Client: The target is a DUF1330 domain-containing protein from Rhodobacterales: MTAYAMVTITVTDPDKLAAYREVAGPAMAKHGVSPLAVSGDAQVIEGNGAAPNVTVILQFENREAALGWINDPEIAEVHKMRQAAGDSRIVLM

The starting minibinder is: NKRMQQLMERKIFFAIVLFKVEIKELAKRNAKKAIKALKKALKKVKEYRKLLKKLGIKSKLANKLLNDLEKYAKKELKEAKKEYKKLQ

The predicted pose of the binder on its target:
């Protein structure tokens, strides 16, 4: 059934974020991944610390598609590029 | 169809958000790079408009998102160029 992931990125290298932007779409499309919700203006409403620069809810056709996307060696460089842009965290729901 | 339109709208919005984050962070660090990123955003608006036309996608939301990015980038580019001139 439909699966979701929460993504947060605290950007430390905006040049790497720009590079990721150019290749993220095709990598997601390969696995039917869709950015259901995206914000560059998140606000902490509970808890401590700064909000991440980027927050995303990803939609997957199912959990297998999510694992296929994150583990696909053909797009491993895309994932590395995202991680190089900053502190990137993805939680599969 | 509606599914293709929705996926394209999500793709465009995702790209716009990442552009704005990039530009905001670059403006703090390097005005010349921020100007370059603003020009790239304007070029991408044109590319997305061409893609929507090629795919036959008519979306009020996509058009609004692209128009808003274009307006934002043109405004920020004027401001960034003024600040860059002051440093010359």
């Amino acid at each position: 059934m439909t699966a979701y992931a929460m993504v947060t990125i605290t950007v430390t290298d905006p040049d790497k974020l720009a590079a990721y932007r150019e290749v993220a779409g095709p990598a997601m499309a390969k696995h039917g991944v869709s950015p259901l919700a995206v914000s560059g203006d998140a606000q902490v409403i509970e808890g401590n610390g700064a909000a991440p620069n980027v927050t995303v809810i990803l939609q997957f056709e199912n959990r297998e598609a999510a694992l296929g996307w994150i583990n696909d060696p053909e797009i491993a460089e895309v994932h590395k590029m995202r991680q190089a842009a900053g502190d990137s965290r993805i939680v599969l729901m | 169809n509606k599914r293709m339109q929705q996926l394209m709208e999500r793709k465009i919005f995702f790209a716009i958000v990442l552009f704005k984050v990039e530009i905001k962070e670059l403006a703090k660090r390097n005005a010349k790079k921020a100007i370059k990123a603003l020009k790239k955003a304007l070029k991408k608006v044109k590319e997305y408009r061409k893609l929507l036309k090629k795919l036959g996608i008519k979306s009020k939301l996509a058009n609004k998102l692209l128009n808003d990015l274009e307006k934002y980038a043109k405004k920020e580019l004027k401001e960034a160029k003024k600040e860059y001139k002051k440093l010359q």

Consultant: Every structure and binding effect here is computed rather than measured.

Client: The starting binder is our template, the best design so far. Its L7 grazes target S34. What does L7->I do to the interaction?

Consultant: Nothing notable is predicted, so the template stays. I7 makes no lasting contact, suggesting this position contributes little.

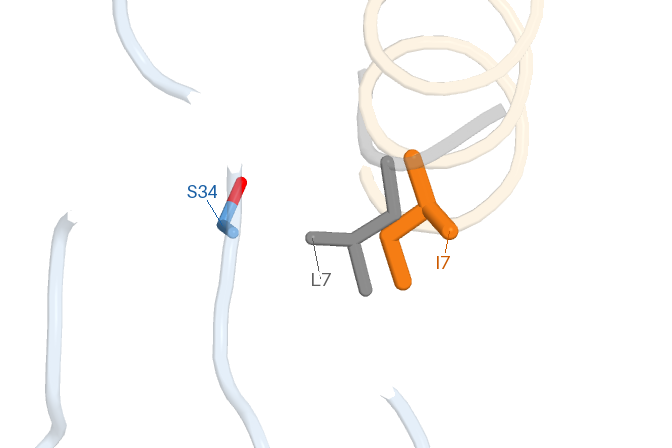
L7->I beside target S34, with the old side chain gray, the new one orange and target residues blue. These views use one predicted model apiece and draw its polar contacts as dashes; some don't hold up in repeat predictions, and the text doesn't count them.

Client: Binder A15 grazes target R21, binder E22 touches target A18 and salt-bridges R21, and binder L26 rests on target P14. Would A15->W, E22->Y and L26->W bind less well than the template?

Consultant: Yes, far less well in the prediction, with no reliable binding position. The lost salt bridge or the added bulk could be responsible.

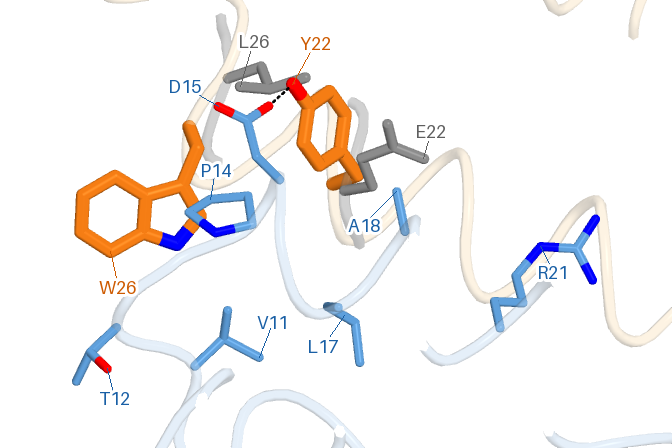
E22->Y and L26->W near target P14, A18 and R21.

Client: Binder R10 hydrogen-bonds to target S34 and Q59 and lies against P35 and L36. Binder V17 touches target V38 and S39. With R10->Y and V17->I, does the binder hold on differently?

Consultant: Yes, its predicted hold is much weaker, and its placement is uncertain. Losing arginine's hydrogen bonds may matter, though V17->I could contribute.

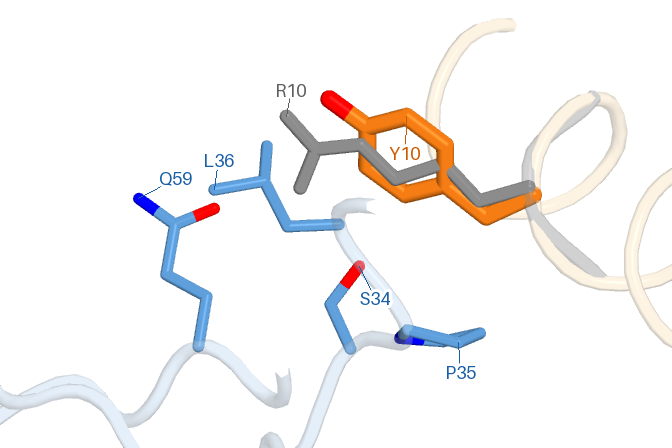
R10->Y overlaid on the template's pose, near target S34, P35, L36 and Q59.

Client: Binder K33 touches and salt-bridges target D15. Would you expect K33->M to help, alongside R10->F and E22->Y, which replace the partners of target S34, Q59 and R21?

Consultant: No, they should hinder engagement severely. No convincing complex emerges, perhaps because the replacements cannot reproduce those polar pairings.

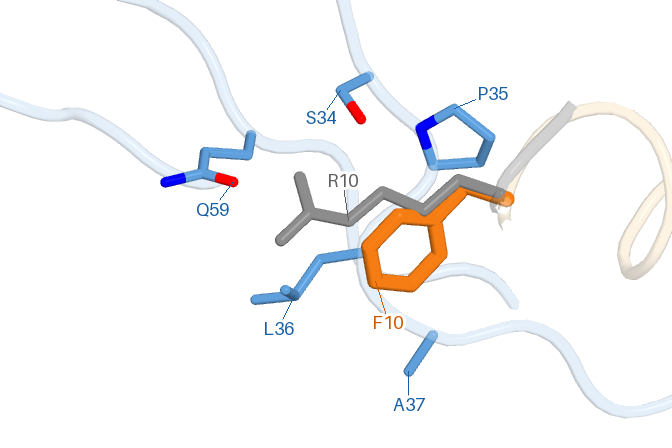
R10->F overlaid on the template's pose, near target S34, P35, L36 and Q59.

Client: Binder F13 touches target V38, binder K24 brushes target G40, and binder L26 meets target P14. Would F13->A, K24->R and L26->F be worth keeping?

Consultant: No, predicted binding declines sharply. Without a dependable bound structure, the contacts cannot show which mutation is responsible.

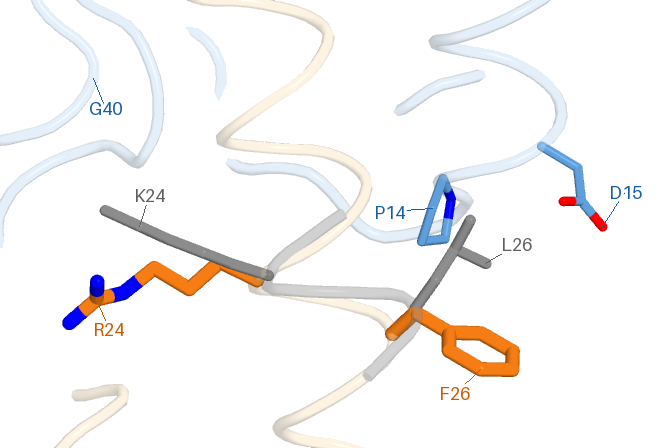
L26->F and K24->R near target P14, D15 and G40.

Client: Binder E25 rests on target P14 and hydrogen-bonds to target N53. Say what E25->K does to the interaction.

Consultant: It greatly loosens the modelled interaction, leaving no clear pose. Lysine cannot accept a hydrogen bond as glutamate does, and it adds charge to an already positive binder; either may matter.

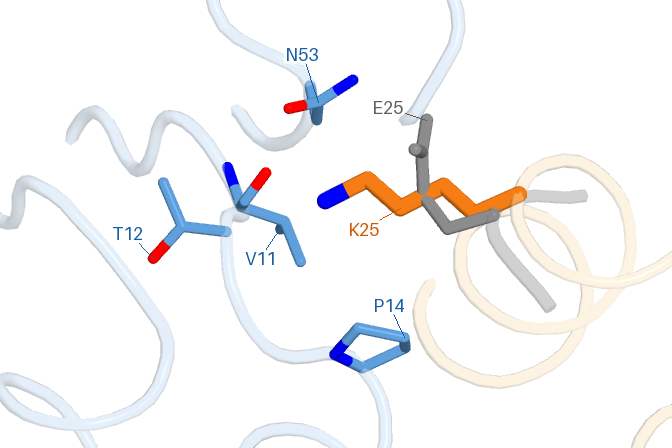
E25->K overlaid on the template's pose, near target P14 and N53.

Client: Binder V21 sits against target L17, N53 and V54, while binder E22 pairs with target R21. Would the V21->I, E22->Q variant bind less well?

Consultant: Yes, it is predicted to. Binder I21 additionally reaches target G40, and binder Q22 touches target P14 and A18 but only hydrogen-bonds to R21. Binder L18 and K33 lose their packing against target Y20 and D15, respectively. The missing salt bridge or altered fit may explain the decline.

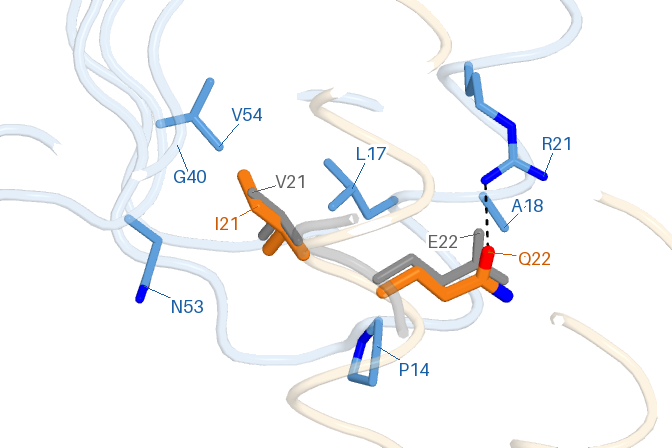
V21->I and E22->Q near target L17, R21, G40, N53 and V54.

Client: If R10->L alone replaces the hydrogen-bond partner of target S34 and Q59, does the hold change?

Consultant: Yes, the binder loses much of its predicted hold. L10 keeps only target P35, while binder F14 loses target A24 and binder L18 loses target Y20. Arginine's bonds to this target strand probably help seat the binder's first helix.

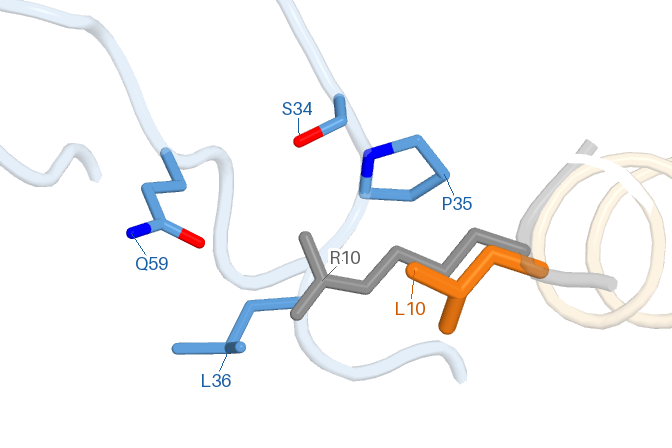
R10->L near target S34, P35, L36 and Q59.

Client: L38, in the binder's second helix, has no lasting target contact. Would you expect L38->A to help?

Consultant: Yes, it should help, and this variant becomes the template. A38 makes no lasting contact either, so the contacts don't explain the gain.

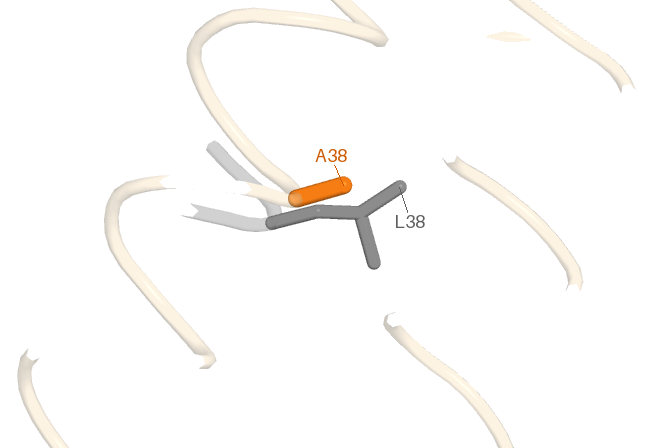
L38->A, with no target residue close enough to show.

Client: Binder K40 sits near target R21, another positive charge, and binder K44 has no regular partner. Would K40->W with K44->R be worth keeping?

Consultant: Not especially; predicted binding barely changes, and the template stays. W40 skims target R21 and E22. R44 salt-bridges target E22 but also approaches R21, so attraction and repulsion may offset each other.

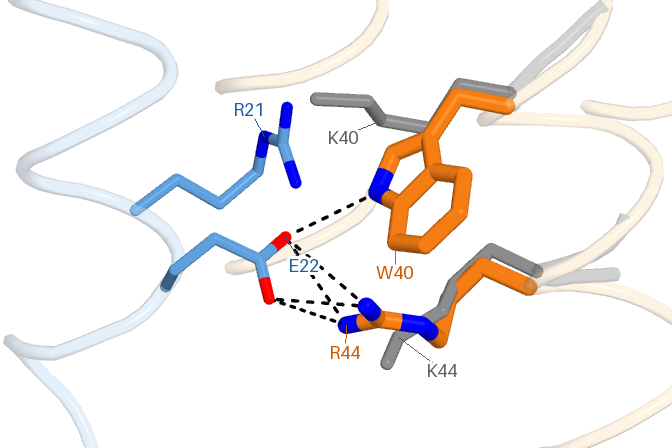
K40->W and K44->R near target R21 and E22.

Client: Binder R3 has no persistent target contact. Say what R3->K does to the interaction.

Consultant: The modelled interaction holds, and the template is unchanged. K3 keeps the charge and also lacks a partner, which is probably why.

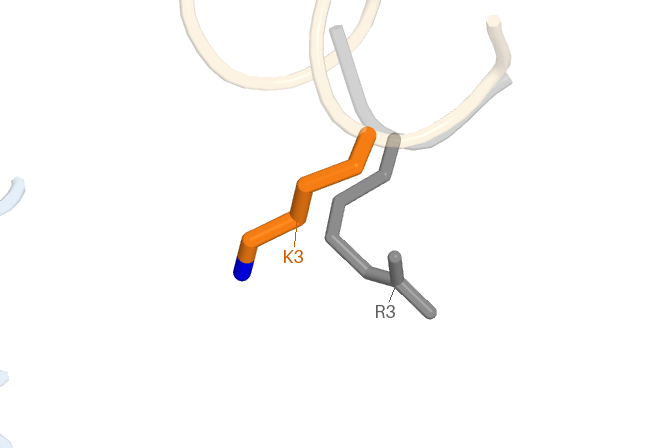
R3->K, with no target residue close enough to show.

Client: Binder K11 has no regular partner, and binder L18 lies against target Y20, R21 and V54. Would K11->F with L18->F bind less well?

Consultant: No, it is predicted to bind far better and becomes the template. F11 covers target G25, M28, S34 and P35, while F18 adds target I9 and L17. Binder E22 also settles against target L17 and R21. Burying more nonpolar surface likely helps, though neither mutation can take sole credit.

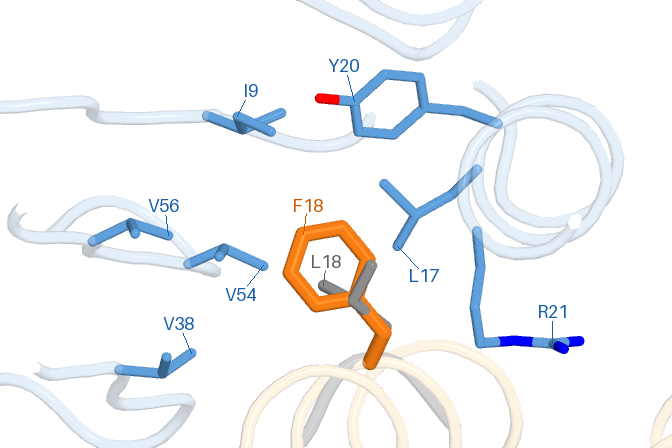
L18->F among target I9, L17, Y20, R21 and V54.

Client: Binder F14 nestles against target A24, M28, P35 and V38. Binder E22 touches target L17 and A18 and salt-bridges R21. If we swap in F14->S and E22->K, does the hold change?

Consultant: Yes, the predicted hold is far weaker, with no trustworthy pose. Serine probably leaves a nonpolar patch uncovered, and lysine may repel target R21.

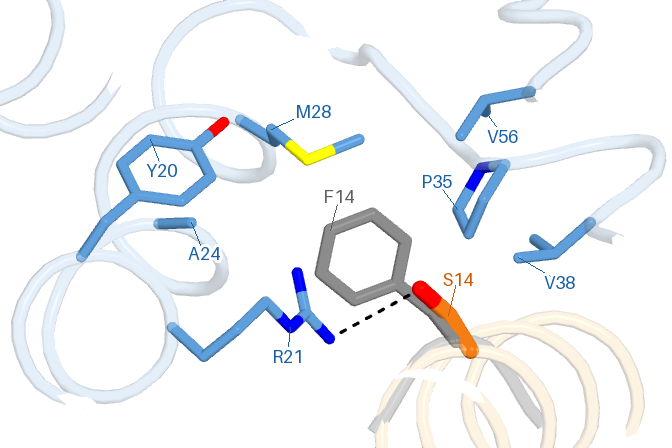
F14->S near target A24, M28, P35 and V38.

Client: Would you expect help from F14->I at that same patch, plus K33->N at the salt bridge to target D15?

Consultant: No, they should hinder engagement greatly. I14 touches target P35, V38 and V56 but misses A24 and M28, and N33 only hydrogen-bonds to target D15. Binder F11 loses target S34, although binder R29 gains a hydrogen bond to target T12's backbone. Losing the ring, the charge pair or both could explain it.

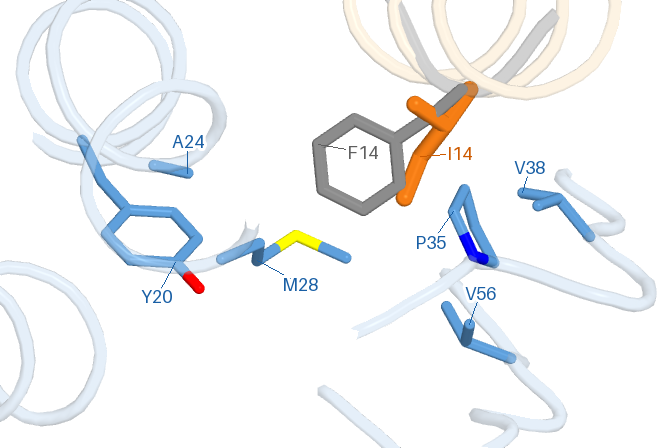
F14->I near target A24, M28, P35, V38 and V56.

Client: Binder F11 covers target G25, M28, S34 and P35, and binder R29 leans on target P14. Would F11->M with R29->A be worth keeping?

Consultant: No, predicted binding declines. M11 retains only target M28 and P35, A29 has no lasting contact, and binder E22 loses its packing against target L17 and R21. Reduced coverage is a plausible cause.

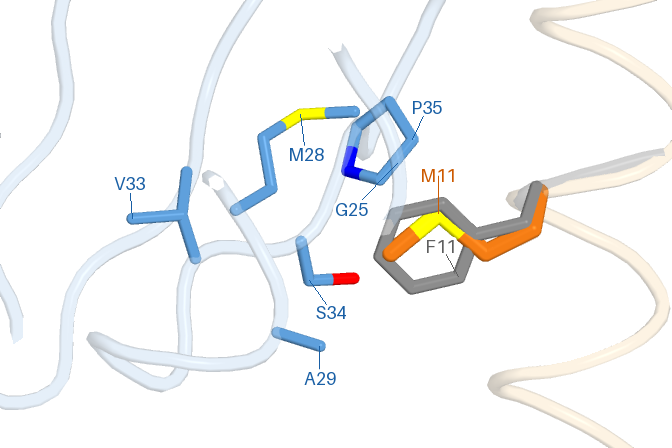
F11->M near target G25, M28, S34 and P35.

Client: Binder A15 only brushes target R21. Say what A15->R does to the interaction.

Consultant: Nothing notable is predicted, so the template stands. R15 salt-bridges target E22 and hydrogen-bonds to target R21's backbone, and binder E25 and R29 gain contacts with target V11. Repulsion from target R21, and binder E22's lost packing on target L17 and R21, may cancel those gains.

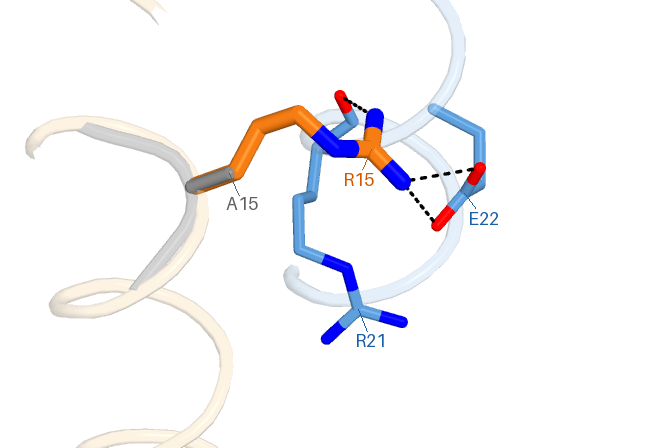
A15->R near target R21 and E22.

Client: Binder R29 touches target P14, binder K33 pairs with target D15, and binder K40 now salt-bridges target E22, near R21. Would R29->L, K33->Y and K40->H bind less well?

Consultant: Yes, far less well by prediction, and the binder finds no assured position. Giving up salt bridges to the target's acidic residues is a likely factor.

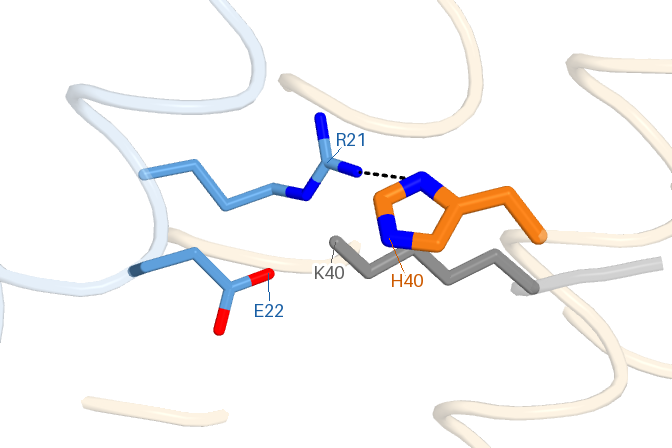
K40->H near target R21 and E22.

Client: Binder F13 now just grazes target V38, binder F18 contacts target I9, L17, Y20, R21 and V54, and binder K44 has no regular partner. With F13->A, F18->L and K44->R, does the hold change?

Consultant: Yes, this variant is predicted to hold on better and becomes the template. A13 still grazes target V38, L18 gives up target I9, and R44 salt-bridges target E22 near R21. Binder V21 gains target N53, while binder F14 loses target V38 and binder E22 loses packing on target L17 and R21. The new salt bridge may help, but K44->R brings no clear gain alongside K40->W, so the cause is unresolved.

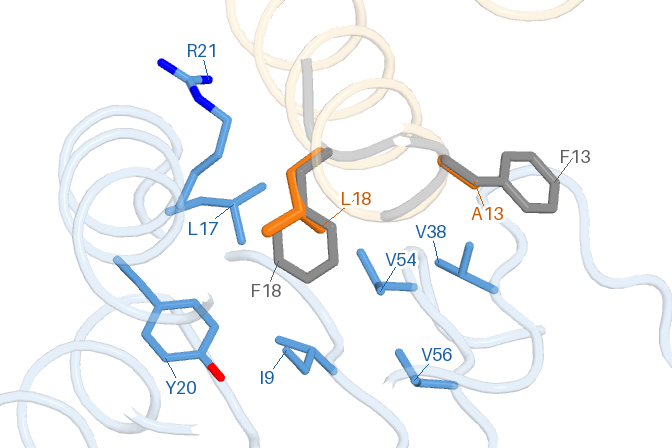
F18->L and F13->A near target I9, L17, Y20, R21, V38 and V54.

Client: Which design is best overall?

Consultant: That last variant, predicted to bind far better than the start. It carries K11->F, F13->A, L38->A and K44->R: NKRMQQLMERFIAFAIVLFKVEIKELAKRNAKKAIKAAKKALKRVKEYRKLLKKLGIKSKLANKLLNDLEKYAKKELKEAKKEYKKLQ

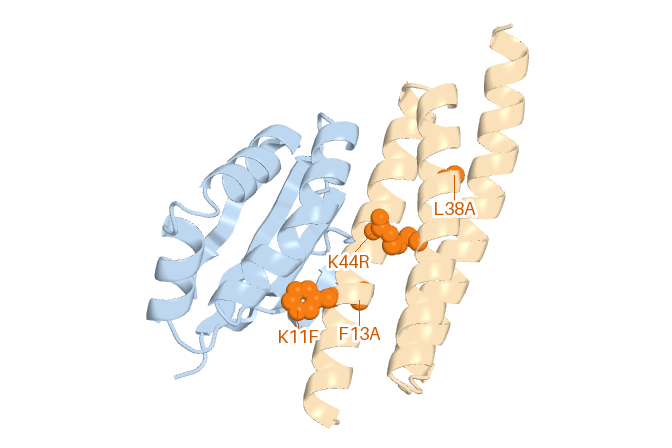
The final complex, with the target pale blue, the binder pale orange and side chains that differ from the start as orange spheres.

Client: What does this target want from a binder?

Consultant: The predictions favor a helix with a nonpolar face flanked by polar anchors. Phenylalanines at binder positions 11 and 14 cover the patch around target M28 and P35. Binder V17, L18 and V21 extend that face across target V38, L17, Y20 and V54. Rings appear unnecessary at binder positions 13 and 18, and alanine is favored over leucine at 38.

Single mutations support binder R10, which hydrogen-bonds to target S34 and Q59, and binder E25, which bonds to target N53. Combined mutations suggest, less directly, keeping binder E22 opposite target R21, binder K33 opposite target D15, and binder L26 and R29 against target P14. The predictions argue against shrinking the rings at 11 and 14, or neutralizing or reversing those anchoring charges.